Scientist: The target is a bacterial ribosomal-protein-alanine N-acetyltransferase: MLTQWFDDIRPMTTADIEHIRILESQELSPWNEHDLKEELVRRHGVQFVVQKERSCIGWCCASYCRDEAELLRLVVAHEWRRRGIATALLQKTVMLLDRLGVVHLFLEVRAGNRAARQFYTKNRFIVAGKRSAYYRQPREDALMMRSTISRKTRDDKDEEHTRL

The starting minibinder is: SSEEEAEEFIKELESLIENNKYKDPEEMFKAFKEFLELMESKISSDLKEIAENTFLNYFIYFLLSNM

The predicted pose of the binder on its target:
Amino acid sequence: MLTQWFDDIRPMTTADIEHIRILESQELSPWNEHDLKEELVRRHGVQFVVQKERSCIGWCCASYCRDEAELLRLVVAHEWRRRGIATALLQKTVMLLDRLGVVHLFLEVRAGNRAARQFYTKNRFIVAGKRSAYYRQPREDALMMRSTISRKTRDDKDEEHTRL
Amino acid sequence: SSEEEAEEFIKELESLIENNKYKDPEEMFKAFKEFLELMESKISSDLKEIAENTFLNYFIYFLLSNM
Repeated sequence: MLTQWFDDIRPMTTADIEHIRILESQELSPWNEHDLKEELVRRHGVQFVVQKERSCIGWCCASYCRDEAELLRLVVAHEWRRRGIATALLQKTVMLLDRLGVVHLFLEVRAGNRAARQFYTKNRFIVAGKRSAYYRQPREDALMMRSTISRKTRDDKDEEHTRL
Repeated sequence: SSEEEAEEFIKELESLIENNKYKDPEEMFKAFKEFLELMESKISSDLKEIAENTFLNYFIYFLLSNM
């Protein structure tokens, strides 16, 4: 069963830039207007937003190349957290990436951010590496995490054809 | 500026997608192809590729939303 938020998730448009900038202002290292405009013209990117009453309460974006993708941003407004919005954004992104032929989804997270690590682990990410002193202010290692987007349904169809 | 021209182009693409999102896939593709033909002399090959990928992403999104 998809969450109640799934139908509220839609592609980012230029009209969302100011609302996302306001959402980002809650973050320690916010993306600015220039970053957001660059994201909309990313050659191989996907971007989703969740809107509630003319406010952006969550957004995410990913880049992809061939069968690999990187989750670049996943932000939910502090007052809207722990309601399944981040999960719904991630699930919609993975569904689109799957249709685009992506098999491996990567991300980086601060090594000390246990809540984010638990969230991604719950969502089928595993630790795949570490980058020493990757983050600044404060200095901190990054954990690289990876998820494999499932192909079992496709494999089952191929095997069924072979049996016949 | 080239940045302002890219922004205006993306807004036009967004309008095209919005105006065609409930049409049959064949009609959507026709509208998109006509749009690209009209804009081809006005945009770079980079913007053309971005538009093609953006349209593909929206098309997949609409297919997923109708499932």

Colleague: All the structures and binding outcomes here come from prediction, not measurement.

Scientist: In which direction does Glu3→Phe, in the binder's first helix, push binding?

Colleague: Sharply upward, by prediction. Glu3 only grazes target His34, whereas the phenyl ring settles against target Thr14, Ile17, Lys37, Leu40 and Val41. That largely nonpolar patch probably rewards being covered. Binder Glu4 also takes over from Glu7 in pairing with target Lys37. This becomes the template, the design that further swaps build on.

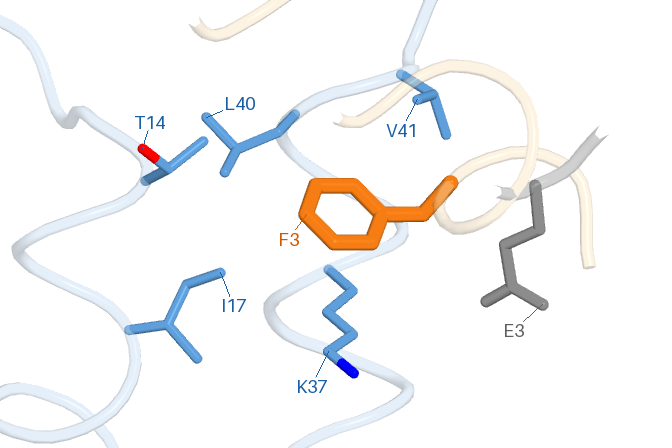
Glu3→Phe near target Ile17, Lys37 and Leu40, with the old binder overlaid on the new pose, the old side chain gray, the new one orange and target residues blue. These views use one predicted model apiece and draw its polar contacts as dashes; a bond that most other predictions lack is treated as absent in the text.

Scientist: Suppose I order Glu14→Gln together with Glu49→Lys. Does that bind better or worse than the template?

Colleague: Far worse, the prediction says. In the template, binder Glu14 hydrogen-bonds to the side chain and backbone of target Thr14, and Glu49, in the third helix, forms a salt bridge with target Arg43. The variant cannot be placed reliably, so its contacts are unknown, and this step cannot divide the blame.

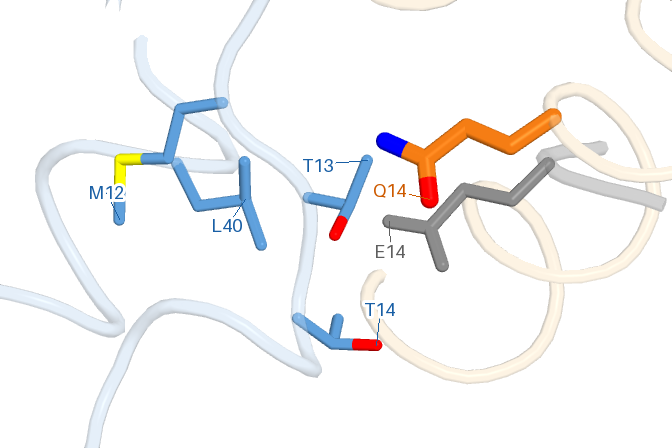
Glu14→Gln with target Met12, Thr13, Thr14 and Leu40.

Scientist: Does Glu49→Lys alone strengthen binding?

Colleague: No, predicted binding weakens. The salt bridge gives way to a positive charge beside target Arg43, which likely repels it. The drop is smaller than for the pair, suggesting that Glu14→Gln contributed there too. Glu49 stays.

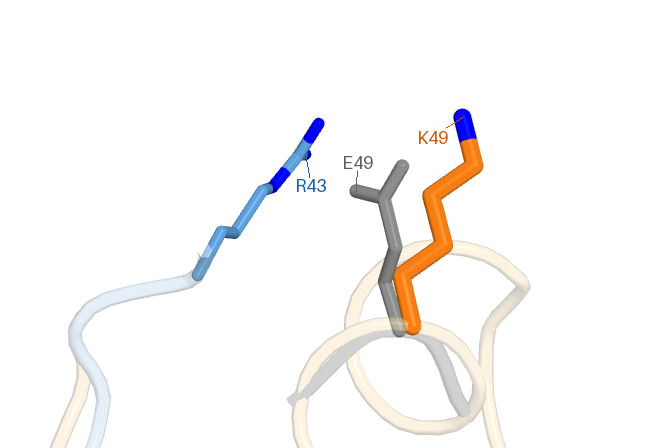
Glu49→Lys beside target Arg43.

Scientist: Which way does Tyr58→Trp move binding?

Colleague: Upward, as modelled. From the third helix, tyrosine rests against target Pro11, while the larger indole reaches Thr13 as well, plausibly covering that loop more fully. Binder Asn57 also gains contact with target Val46, and binder Tyr61 with target Ile9. Trp58 joins Phe3 in the template.

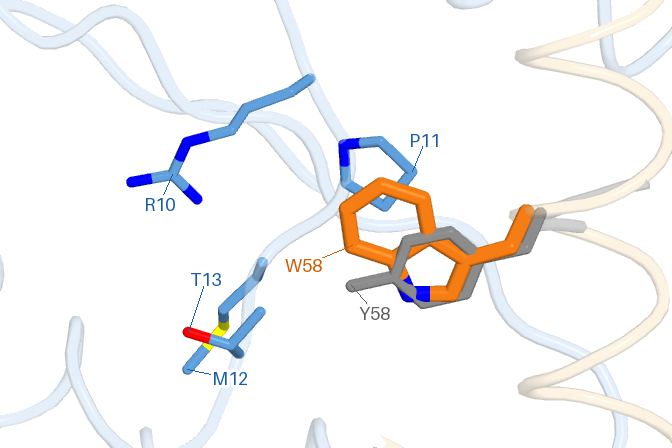
Tyr58→Trp with target Arg10, Pro11, Met12 and Thr13.

Scientist: Would a Met67→Arg variant bind better or worse?

Colleague: Neither, it is expected to bind about the same. Met67, at the binder's tail, only brushes target Arg99, and arginine finds no lasting partner. The position seems too peripheral to matter much, and the template is unchanged.

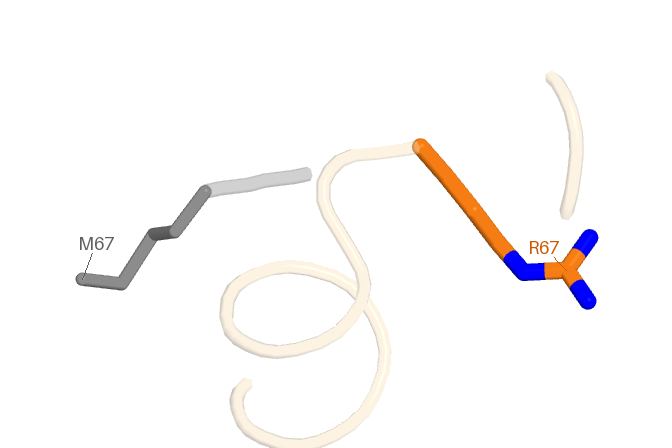
Met67→Arg, with the old binder overlaid on the new pose and no target residue near enough to show.

Scientist: Does Phe3→Gln tighten binding?

Colleague: No, computed binding falls. Glutamine hydrogen-bonds to the backbone of target Lys37 but gives up the ring's broad nonpolar contact, and binder Glu4 loses its salt bridge. A polar bond appears a poor trade for covering that patch, so Phe3 stays.

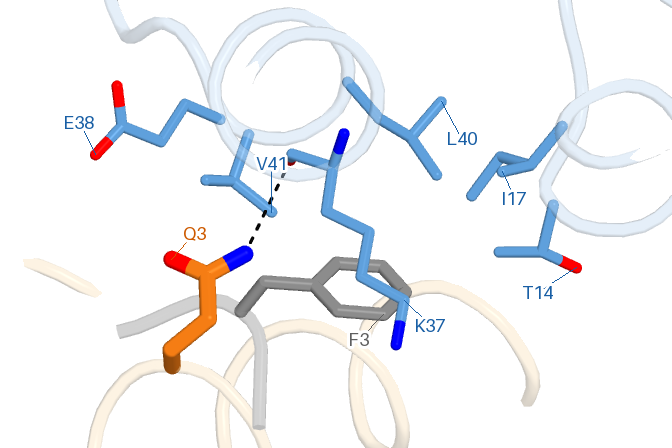
Phe3→Gln near target Ile17, Lys37, Leu40 and Val41.

Scientist: Where does Asn57→Ser send binding?

Colleague: Steeply downward in the prediction. Asn57, in the third helix, hydrogen-bonds to the backbone of target Gly45 and lies against Val46 and Leu96. Serine is probably too short for that job, and merely skims target Pro11 and Leu96. Binder Asn53 also loses its backbone bonds to target Arg42 and Gly45, though it gains one to Arg43. The template keeps Asn57.

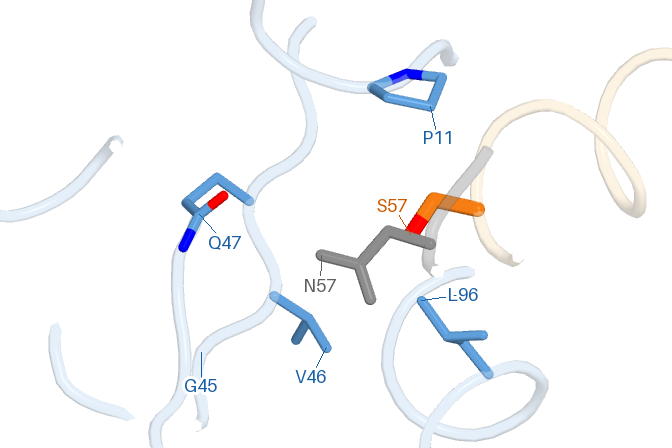
Asn57→Ser with target Pro11, Gly45, Val46 and Leu96.

Scientist: If I choose Glu14→Asp, do I get a better or worse binder?

Colleague: A far worse one, by prediction. Aspartate keeps the charge and the hydrogen bonds to target Thr14, but no longer nestles against that residue. Binder Trp58 loses target Thr13, and binder Asn57 loses target Val46. Perhaps the shorter side chain keeps its bonds only by pulling the binder out of position. Glu14 stays.

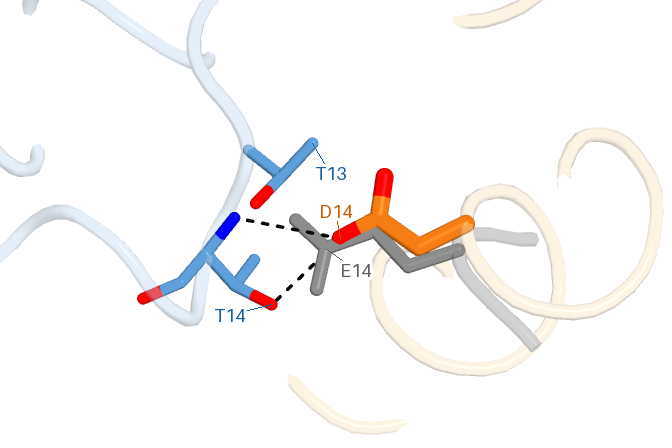
Glu14→Asp beside target Thr13 and Thr14.

Scientist: Does Phe3→Met with Asp46→Asn strengthen binding?

Colleague: No, modelled binding weakens. Methionine lies along target Lys37 and Glu38, leaving Ile17, Leu40 and Val41. In the binder's third helix, Asn46 offers target Arg43 a hydrogen bond in place of a salt bridge. Either change could be costly, and neither is kept.

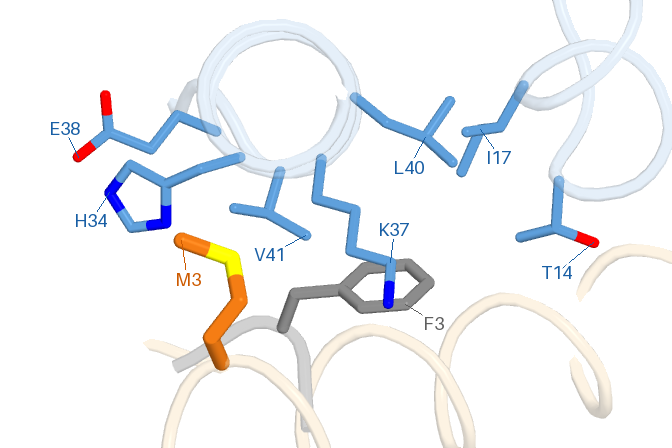
Phe3→Met with target Ile17, Lys37, Glu38, Leu40 and Val41.

Scientist: In which direction do Phe3→Lys and Ser65→Glu together push binding?

Colleague: Far downward, as computed, despite new salt bridges from binder Lys3 to target Glu38 and from binder Glu65 to target Lys92. Ser65 hardly reached the target, but glutamate at that end of the third helix also comes near the negative target Asp7. The phenyl ring's contacts vanish as well. Exposed ion pairs may not repay these costs, though the swaps can't be judged separately. The template stands.

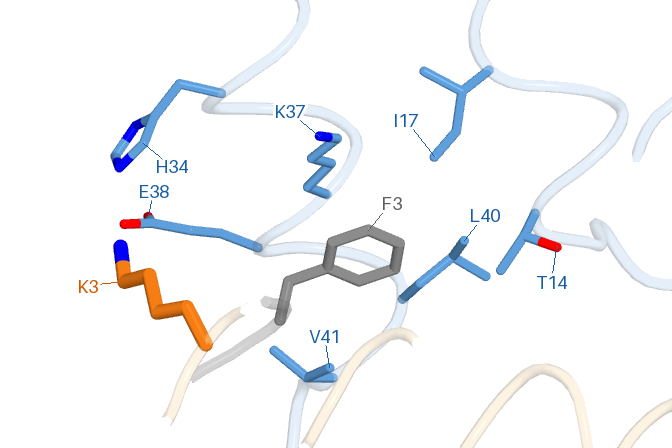
Phe3→Lys with target Ile17, Lys37, Glu38, Leu40 and Val41.

Scientist: I'm weighing Ile10→Phe. Is it better or worse than the template?

Colleague: About level, the prediction says. From the first helix, Ile10 lightly touches target Thr14, Leu40 and Val41. Phenylalanine meets Val41 more firmly, but binder Phe3 loses target Leu40, so gain and loss may cancel. Ile10 remains.

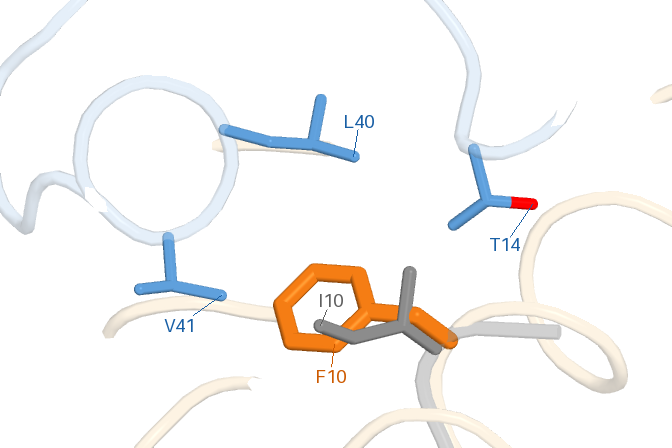
Ile10→Phe near target Thr14, Leu40 and Val41.

Scientist: Does Asn53→Arg plus Met67→Asp improve binding?

Colleague: No, it is predicted to decline. From the third helix, Arg53 keeps the backbone bond to target Arg42 and adds bonds to Leu40 and Gln47, but drops the one to Gly45. Binder Asn57 and Leu64 lose contacts, and Asp67 holds nothing steadily. I suspect the long arginine disturbs the fit, although it is not tested alone. Both swaps are dropped.

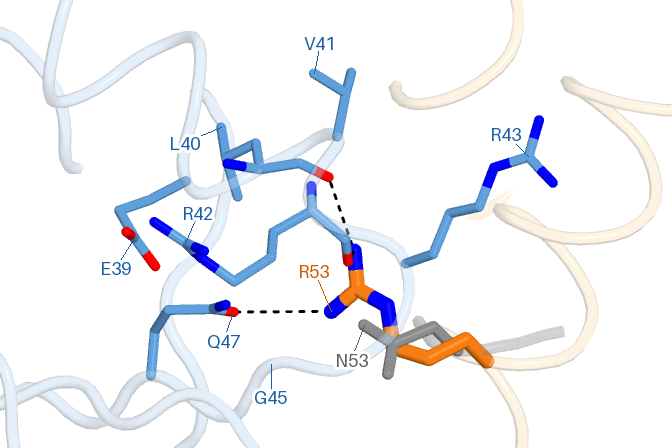
Asn53→Arg with target Leu40, Arg42, Arg43, Gly45 and Gln47.

Scientist: Which way does binding go with Ile60→Lys and Tyr61→Ile?

Colleague: Far downward in the model, with no trustworthy placement of the binder. In the template's third helix, Ile60 sits against target Leu96, Arg99 and Leu100, while Tyr61 covers target Ile9, Arg10 and Pro11 and hydrogen-bonds to the Ile9 backbone. Lysine would bring charge to a greasy site beside an arginine, and isoleucine lacks tyrosine's ring and hydroxyl. Either could explain it, and the template keeps both originals.

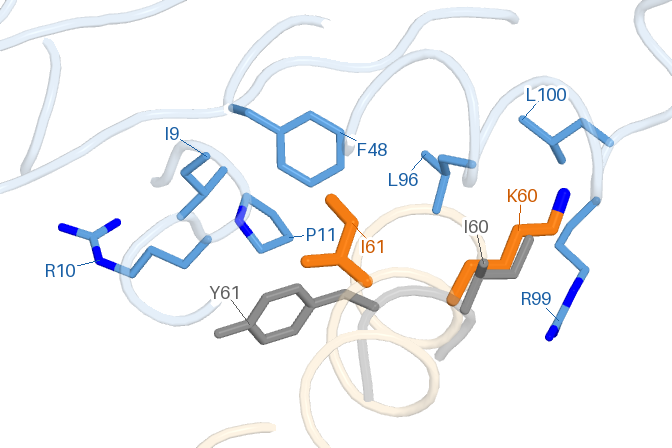
Ile60→Lys and Tyr61→Ile, laid onto the earlier pose, near target Ile9, Pro11, Leu96, Arg99 and Leu100.

Scientist: What if I order Asp46→Gln with Ile50→Val? Better or worse?

Colleague: Better, by prediction. Gln46 gives up the salt bridge and scarcely meets target Arg43. A turn along the helix, Val50 keeps isoleucine's contact with target Val41 and adds Arg43. Binder Asn57 loses its bond to target Gly45, so the contacts don't readily explain the gain, and neither swap can take the credit alone. Both enter the template.

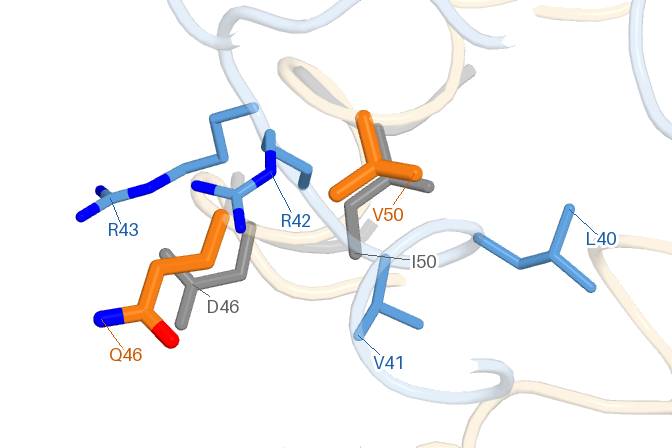
Asp46→Gln and Ile50→Val with target Val41, Arg42 and Arg43.

Scientist: Does Phe3→Leu combined with Glu14→Gln strengthen binding?

Colleague: No, expected binding is weaker. Leucine lies against target His34, Lys37 and Glu38, missing the nonpolar patch much as methionine does. Binder Gln14 bonds to the backbones of target Met12 and Thr14 but loses the Thr14 side chain. Hydrophobicity alone may not be enough at position 3, though both swaps could contribute. Neither is kept.

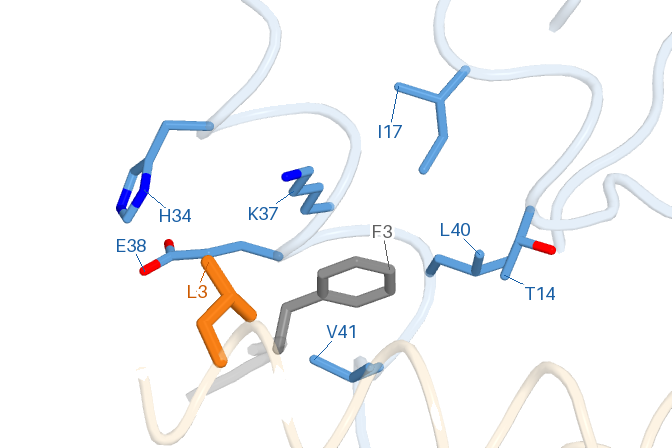
Phe3→Leu with target Ile17, His34, Lys37, Glu38 and Leu40.

Scientist: Where does Leu64→Met push binding?

Colleague: Nowhere; the prediction stays put. Near the end of the third helix, leucine touches target Met95, and methionine spreads to Lys92 and Leu96 too. The wider contact brings no clear benefit, so Leu64 stays.

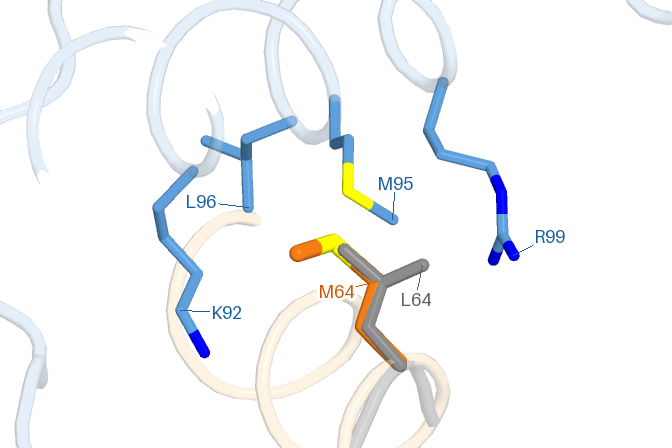
Leu64→Met with target Lys92, Met95, Leu96 and Arg99.

Scientist: And would Glu14→Gln by itself bind better or worse?

Colleague: Worse, as computed. Glutamine keeps glutamate's contacts with target Thr13 and Thr14, hydrogen bonds included, though binder Lys11 slips off target Thr14. The contacts explain little, but a charged carboxylate may accept those bonds more strongly. Since aspartate also fares badly, both charge and length seem to count. Glu14 stays.

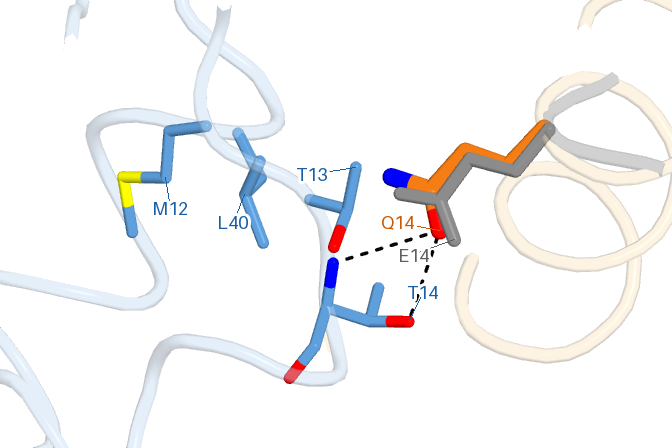
Glu14→Gln with target Met12, Thr13, Thr14 and Leu40.

Scientist: Which design comes out best overall?

Colleague: The one carrying Glu3→Phe, Tyr58→Trp, Asp46→Gln and Ile50→Val. It is predicted to bind far better than the start, with a confidently modelled interface.

Its sequence is: SSFEEAEEFIKELESLIENNKYKDPEEMFKAFKEFLELMESKISSQLKEVAENTFLNWFIYFLLSNM

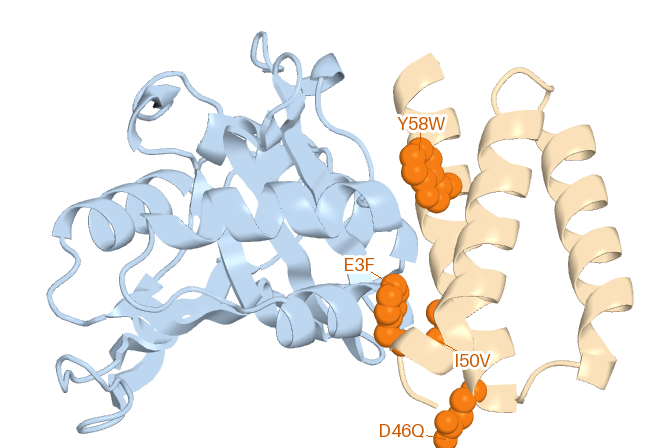
The final complex, with the target pale blue, the binder pale orange and side chains that differ from the start as orange spheres.

Scientist: So what does this target want from a binder?

Colleague: The predictions favor aromatic rings at binder position 3, over target Ile17, Leu40 and Val41, and at 58, where tryptophan spans target Pro11 and Thr13. They favor glutamate at binder 14, facing target Thr14, and at 49, facing target Arg43, with asparagine at 57 against target Val46 and Leu96. Binder Asn53, Ile60 and Tyr61 also carry the interface and look worth keeping, though they were changed only in paired swaps. Gln46 and Val50 are favored together, while binder positions 10, 64 and 67 tolerate the single swaps tried. The predictions argue against replacing Phe3 with a polar side chain, shortening binder residues 14 or 57, neutralizing Glu14, or putting a positive charge at 49 beside target Arg43.